Student: The binder covers a patch of helix and neighbouring loops on a thioredoxin fold domain-containing protein from Flavobacteriaceae. What does that surface offer a 77-residue minibinder?

Target sequence: MDLAKKEDKPLFLFFTGSDWCGWCIRLQKEVFKTPEFEAWAKEKVVLVELDFPRRTEQTTELKDQNNQLQQAFAVQGFPTVWFAKGTNKSGKINFEQLGSTGYVAGGPGAWLSGADQIIAKFVHDSKKESAAKRLKPKK

Starting binder: NDDEEELGALSSRDAREMLQMARDLLVMGARMNPNLREAVATPYRYALEDGRDLFPGLSARQRRAVVRLAVRQFLAQ

In silico complex, binder last:
């Protein structure tokens, strides 16, 4: 369960209905299933899909986890993508909300422009920033 | 009307779920496109395309009937 070992990236929480939500399917076809998005997502975020199917089964545990996140982020419509920073306090994961977006027409460029503005709010951990500070300031 | 008669013979679950999908496409399409006739045309096509894959138990004729019903209901509001 340590699939996102480099948690120095924002979480990309995709609230979707894979077997009933028409605009969710459109967003995936027009943006998420493009090479531009795939390259961006691999580099910029930790992608988490929160699916709410109506015609396939999920385990009770998965349904409960998804419902809890939907409530915590106050998601009232699909598709919704929330960007957040996960923080560990006392063994529990908290979420610092960075912002949300939904369907945006105009293909991957238009969608990613908005997403980049939102994730620009992400503050990196200081340990990673000390390594990154080797980028050259002007003398 | 003729589309309602055709739909009366359909599985109520599949037809009801596809109808809801088409309604959702129309609502968001209308928010994105101020020209109402154009706002209907694109969601109509998307509902038929995605409906083929999501509802394989409905025939093409049945899927058209569902989408036409959704459009009729949307425009009556």
């Amino acid at each position: 369960m340590d699939l996102a070992k480099k948690e120095d990236k924002p979480l990309f929480l995709f609230f979707t209905g894979s077997d009933w939500c028409g605009w969710c399917i459109r967003l995936q076809k027009e943006v998420f299933k493009t090479p531009e998005f795939e390259a961006w997502a691999k580099e910029k975020v930790v992608l988490v899909e929160l699916d709410f199917p109506r015609r396939t089964e999920q385990t009770t545990e998965l349904k409960d986890q998804n419902n809890q996140l939907q409530q915590a982020f106050a998601v009232q419509g699909f598709p919704t993508v929330w960007f957040a920073k996960g923080t560990n306090k006392s063994g529990k994961i908290n979420f610092e909300q960075l912002g949300s977006t939904g369907y945006v027409a105009g293909g991957p460029g238009a969608w990613l422009s908005g997403a980049d503005q939102i994730i620009a709010k992400f503050v990196h951990d200081s340990k990673k920033e000390s390594a990154a500070k080797r980028l050259k300031p002007k003398k | 009307n003729d589309d309602e008669e055709e739909l009366g013979a359909l599985s109520s679950r599949d037809a009801r779920e596809m109808l809801q999908m088409a309604r959702d496409l129309l609502v968001m399409g209308a928010r994105m496109n101020p020209n109402l006739r154009e706002a209907v045309a694109t969601p109509y096509r998307y509902a038929l395309e995605d409906g083929r894959d999501l509802f394989p138990g409905l025939s093409a004729r049945q899927r058209r009937a569902v989408v036409r019903l959704a459009v009729r209901q949307f425009l009556a509001q």

Tutor: The target presents an exposed tryptophan, W23, beside G22 and I25. The same helix carries charged R26, K29 and E30, while loops supply D19, W20, R54, R55 and Y103. The binder meets this patch mainly with its first two helices. All structures and binding effects here are model predictions, untested by experiment.

Student: The first round makes M32→L + P43→T in the binder. What happens?

Tutor: The pair is predicted to be beneficial. On helix 1, L32 keeps methionine's contacts with the target's W23 and Y103. On helix 2, proline has no steady contact, whereas T43 reaches W23. Extra packing around that tryptophan may help, though neither substitution is tested alone. This becomes the parent, the best design so far and the basis for further changes.

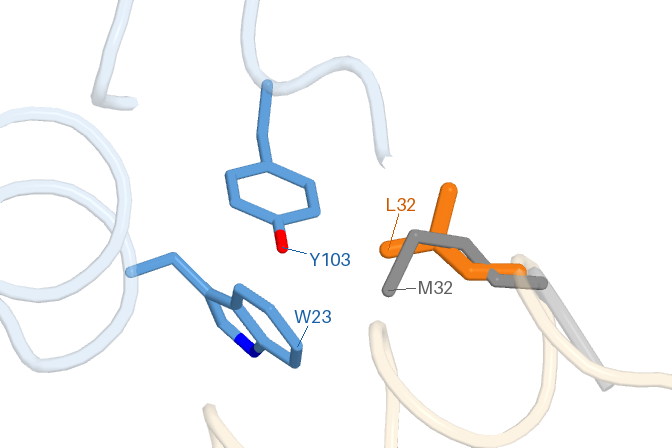
M32→L near the target's W23 and Y103, with the old side chain gray, the new one orange and target residues blue. Throughout, dashed lines are the polar contacts of just the one model drawn; only those that persist from model to model count as bonds in the text.

Student: What about M28→A + Y46→N + E49→W?

Tutor: That is strongly disfavored by the calculation, which finds no reliable placement for the binder. In the parent, M28 and Y46 lie against the target's W23, Y46 also contacts R26 and hydrogen-bonds to E30, and E49 forms a salt bridge with R26. Shrinking two side chains and removing a charge plausibly undermines both packing and charge pairing.

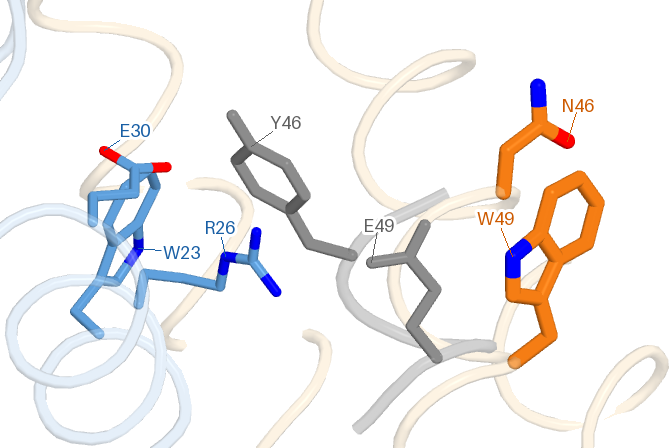
Y46→N + E49→W overlaid on the parent's pose, with target W23, R26 and E30.

Student: And D50→R alone?

Tutor: It is expected to be a much weaker binder, with no dependable bound structure. D50, on helix 2, rests against the target's I25 and forms salt bridges with R26 and K29. Arginine would put a longer, positive side chain beside those positive residues, so repulsion is a likely explanation.

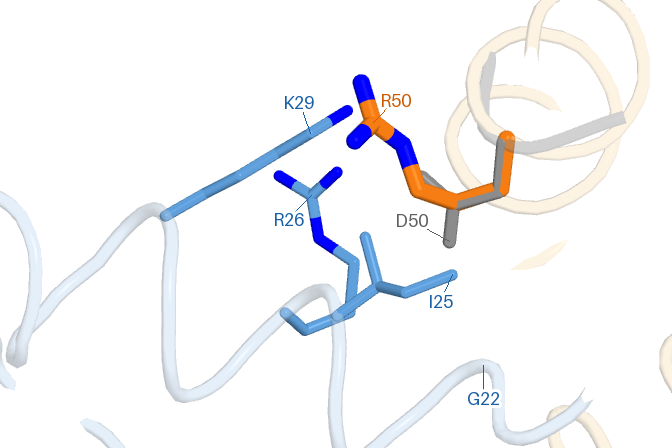
D50→R overlaid on the parent's pose, with target G22, I25, R26 and K29.

Student: How does D2→E + L25→W + L54→E fare?

Tutor: It is predicted to be highly deleterious, and the docking becomes uncertain. The binder's D2 has no steady contact, but its L25 nestles against G22 and W23, where tryptophan may be too large. Its L54 touches the target's D19 and I25, so glutamate would trade a hydrophobic contact for a negative charge near an aspartate.

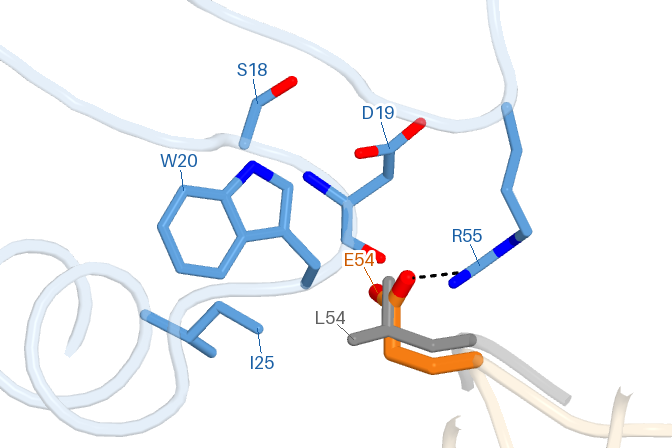
L54→E with target S18, D19, W20, I25 and R55.

Student: What follows from M21→S + D24→N + G29→Q on helix 1?

Tutor: The calculation heavily disfavors it and cannot settle on a complex. In the parent, M21 covers the target's G22, D24 has a backbone-mediated hydrogen bond with W23, and G29 only grazes W23. Serine could leave G22 uncovered, and glutamine could crowd the tryptophan, but these effects cannot be separated.

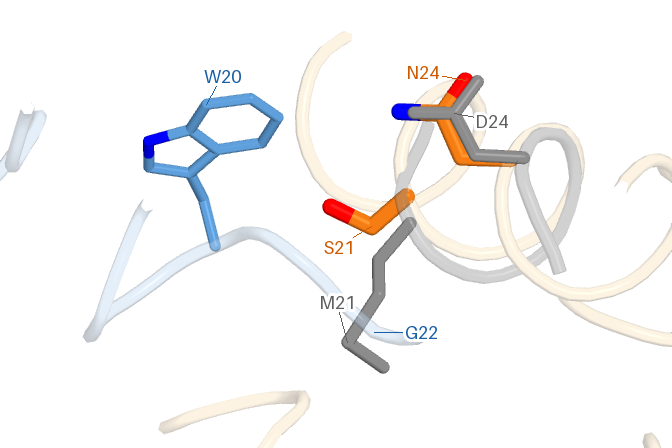
D24→N + M21→S overlaid on the parent's pose, with target W20 and G22.

Student: What does L25→V do?

Tutor: It is expected to hurt greatly, leaving no trustworthy binding mode. The binder's L25 fits against G22 and W23 and shares a backbone hydrogen bond with W23. Valine is also hydrophobic, but it is shorter, branches close to the backbone and suits helices less well. Reach and shape appear to matter here.

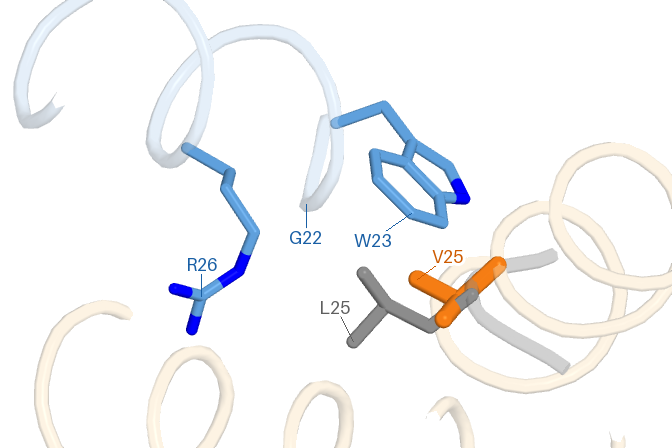
L25→V with target G22, W23 and R26.

Student: How about D14→E + E17→R + L54→R?

Tutor: This variant is expected to be a far weaker binder, and its position is unresolved. All three sites adjoin the target's R55: D14 brushes it, E17 forms a salt bridge, and L54 shares a backbone hydrogen bond. The new arginines may repel R55, while L54's packing against D19 and I25 is also at risk.

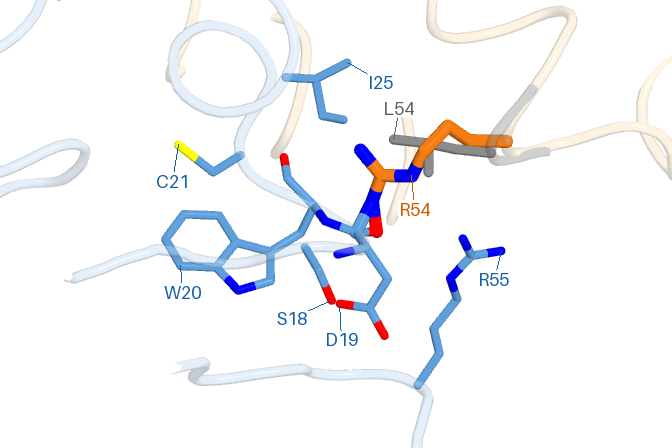
L54→R with target S18, D19, W20, C21, I25 and R55.

Student: And M21→F + D24→N + L25→F?

Tutor: That set is favored by the calculation and becomes the parent. F21 keeps the contact with the target's G22 and adds W20. F25 retains leucine's interactions and extends to R26. N24 only skims W20, giving up the hydrogen bond with W23, and T43 loses its W23 contact. Glycine has no side chain, so flat rings may lie well over G22 and outweigh those losses, though no single substitution can be credited.

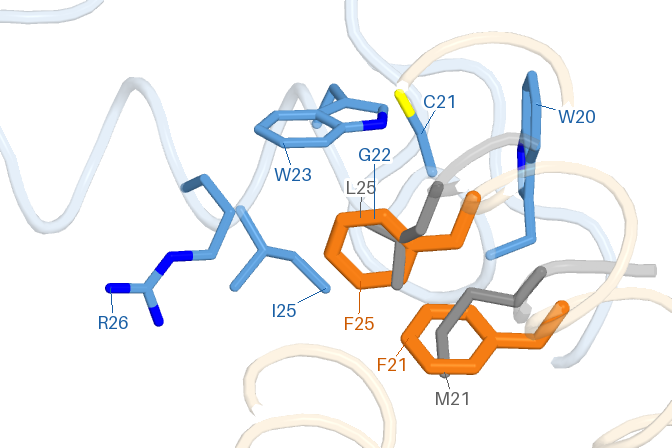
L25→F + M21→F with target W20, C21, G22, W23, I25 and R26.

Student: From there, what does F25→Y + G29→N + D50→E give?

Tutor: It is predicted to be severely deleterious, with no convincing docked arrangement. Tyrosine adds a hydroxyl where F25 meets G22, W23 and R26, and asparagine adds bulk close to W23. Glutamate preserves D50's charge, but its extra length could misalign the salt bridges with R26 and K29. Any of these might be responsible.

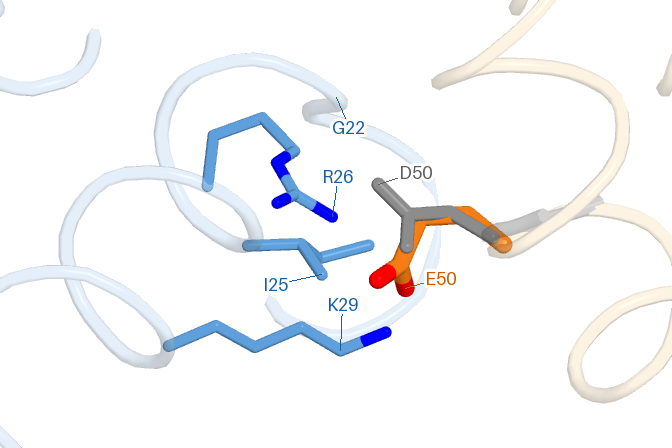
D50→E overlaid on the parent's pose, with target G22, I25, R26 and K29.

Student: What about E17→L + Y46→H?

Tutor: The pair is expected to hurt substantially, and the model cannot place the binder with assurance. Leucine cannot maintain E17's salt bridge with the target's R55. Histidine offers a smaller, more polar ring where Y46 lies against W23 and R26. Either change could account for the result.

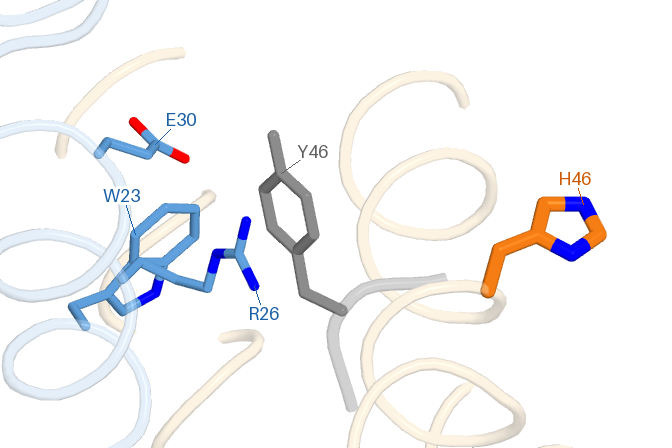
Y46→H overlaid on the parent's pose, with target W23, R26 and E30.

Student: And E17→W by itself?

Tutor: It is expected to be a stronger binder, and it is carried forward. The salt bridge disappears, but W17 contacts both R54 and R55 of the target. A broad aromatic ring can lie along arginine side chains and attract their positive charge, which may explain the gain. The salt bridge is therefore replaceable, raising suspicion of Y46→H in the previous round, although leucine may simply be a poor substitute.

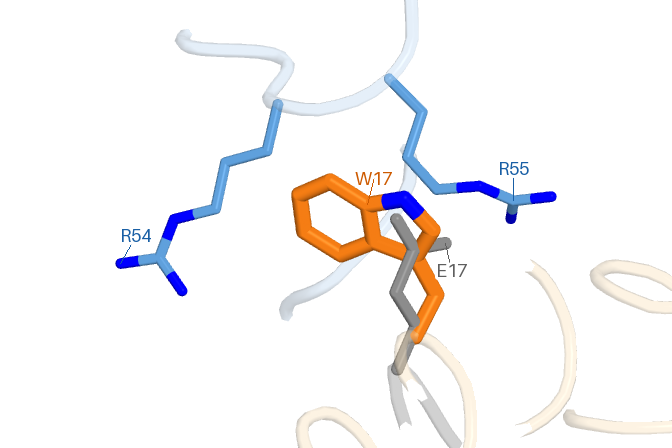
E17→W with target R54 and R55.

Student: How does E49→F + D50→R + F55→L turn out?

Tutor: The calculation strongly disfavors it and yields no credible complex. It removes the acids pairing with the target's R26 and K29, and takes away the ring of the binder's loop residue F55, which rests on R55. D50→R is already very damaging alone in an earlier parent, so this says little about the other two.

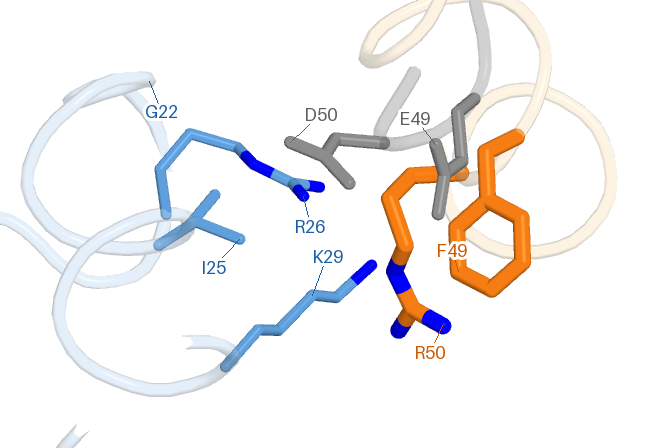
D50→R + E49→F overlaid on the parent's pose, with target G22, I25, R26 and K29.

Student: What is the prediction for F25→L + Y46→F?

Tutor: It is expected to be a much weaker binder, and it docks differently. Both positions leave W23 and R26: L25 now touches the target's V46 and V48, and F46 touches V46. Leucine at 25 occupies the original site in earlier designs, which points toward the missing tyrosine hydroxyl. That group can hydrogen-bond to E30, but the bond is not seen in every parent, so the explanation is tentative.

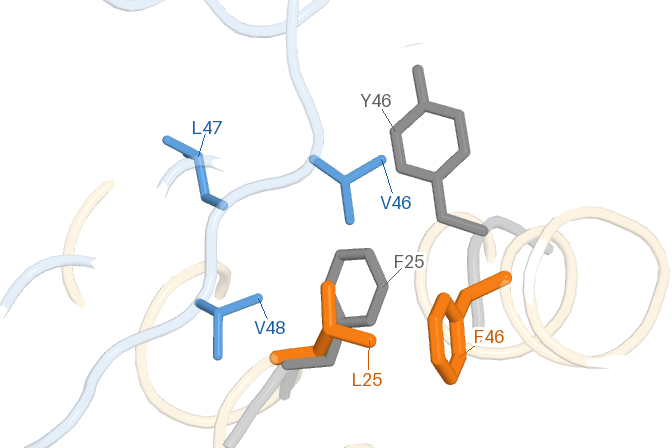
F25→L + Y46→F with the parent overlaid on the variant's pose, near target V46, L47 and V48.

Student: And N24→I + G29→L + L32→W?

Tutor: These are predicted to be very deleterious together, leaving the binder's location in doubt. In this parent, N24 touches the target's W20, G29 lies just beside W23, and L32 fits against W23 and Y103. Each replacement adds hydrophobic bulk, which may prevent helix 1 from seating closely.

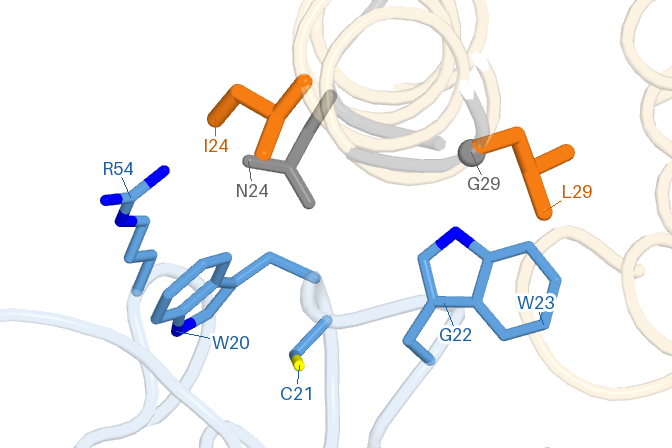
N24→I + G29→L overlaid on the parent's pose, with target W20, C21, G22, W23 and R54.

Student: What happens with F21→Y + M28→R + L32→P?

Tutor: The combination is sharply disfavored by the calculation. Y21 keeps W20 and G22 and adds I25, while N24 gains contact with C21 and a hydrogen bond to G22's backbone. However, R28 loses methionine's hold on W23, the binder's D53 loses a salt bridge with K29, and L54 leaves D19. P32 still touches W23 and Y103, but proline may distort the helix. New contacts alone do not guarantee better predicted binding.

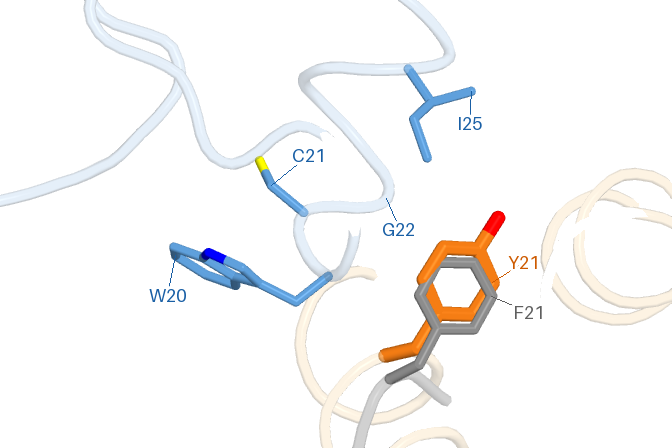
F21→Y with target W20, C21, G22 and I25.

Student: How about N24→D + F25→L + D53→E?

Tutor: It is expected to help, and it becomes the parent. Positions 24 and 25 regain their starting residues. D24 lightly touches W23 instead of resting on W20, L25 keeps G22 and W23 but gives up R26, and F21 loses W20. On helix 2, E53 preserves the salt bridge with K29. The contacts do not explain the gain, though glutamate's reach or preference for helices could contribute.

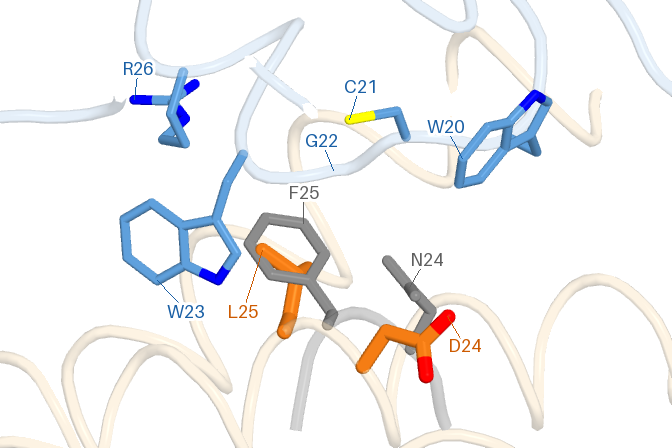
F25→L + N24→D with target W20, C21, G22, W23 and R26.

Student: Which design comes out best overall?

Tutor: That last one, which has a confidently modelled interface and is expected to be a far stronger binder than the start. It carries E17→W + M21→F + M32→L + P43→T + D53→E, and its T43 touches W23.

Final binder: NDDEEELGALSSRDARWMLQFARDLLVMGARLNPNLREAVATTYRYALEDGRELFPGLSARQRRAVVRLAVRQFLAQ

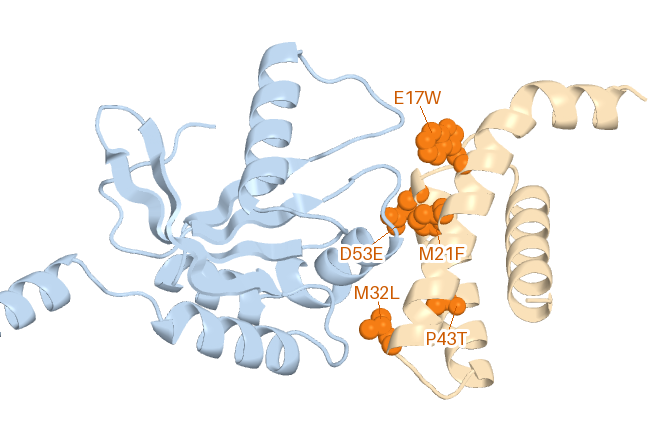
The final complex, with the target pale blue, the binder pale orange and side chains that differ from the start as orange spheres.

Student: So what does this target want from a binder?

Tutor: The predictions favor close packing around the target's G22 and W23, supplied by binder F21, L25, M28, L32, T43 and Y46. Position 25 accommodates leucine or phenylalanine, while valine is disfavored. Tyrosine at 46 seems worth keeping, as it can also reach E30.

They also favor acids at binder positions 49, 50 and 53, facing the target's R26 and K29. Along the loops, the preferred design has W17 against R54 and R55, F55 against R55, and hydrophobic L54 against D19 and I25.

The clearest things to avoid are arginine at 50 and valine at 25. Bulk at 29, charge at 28 or 54, and proline at 32 also look unfavorable, though that evidence comes only from combined substitutions.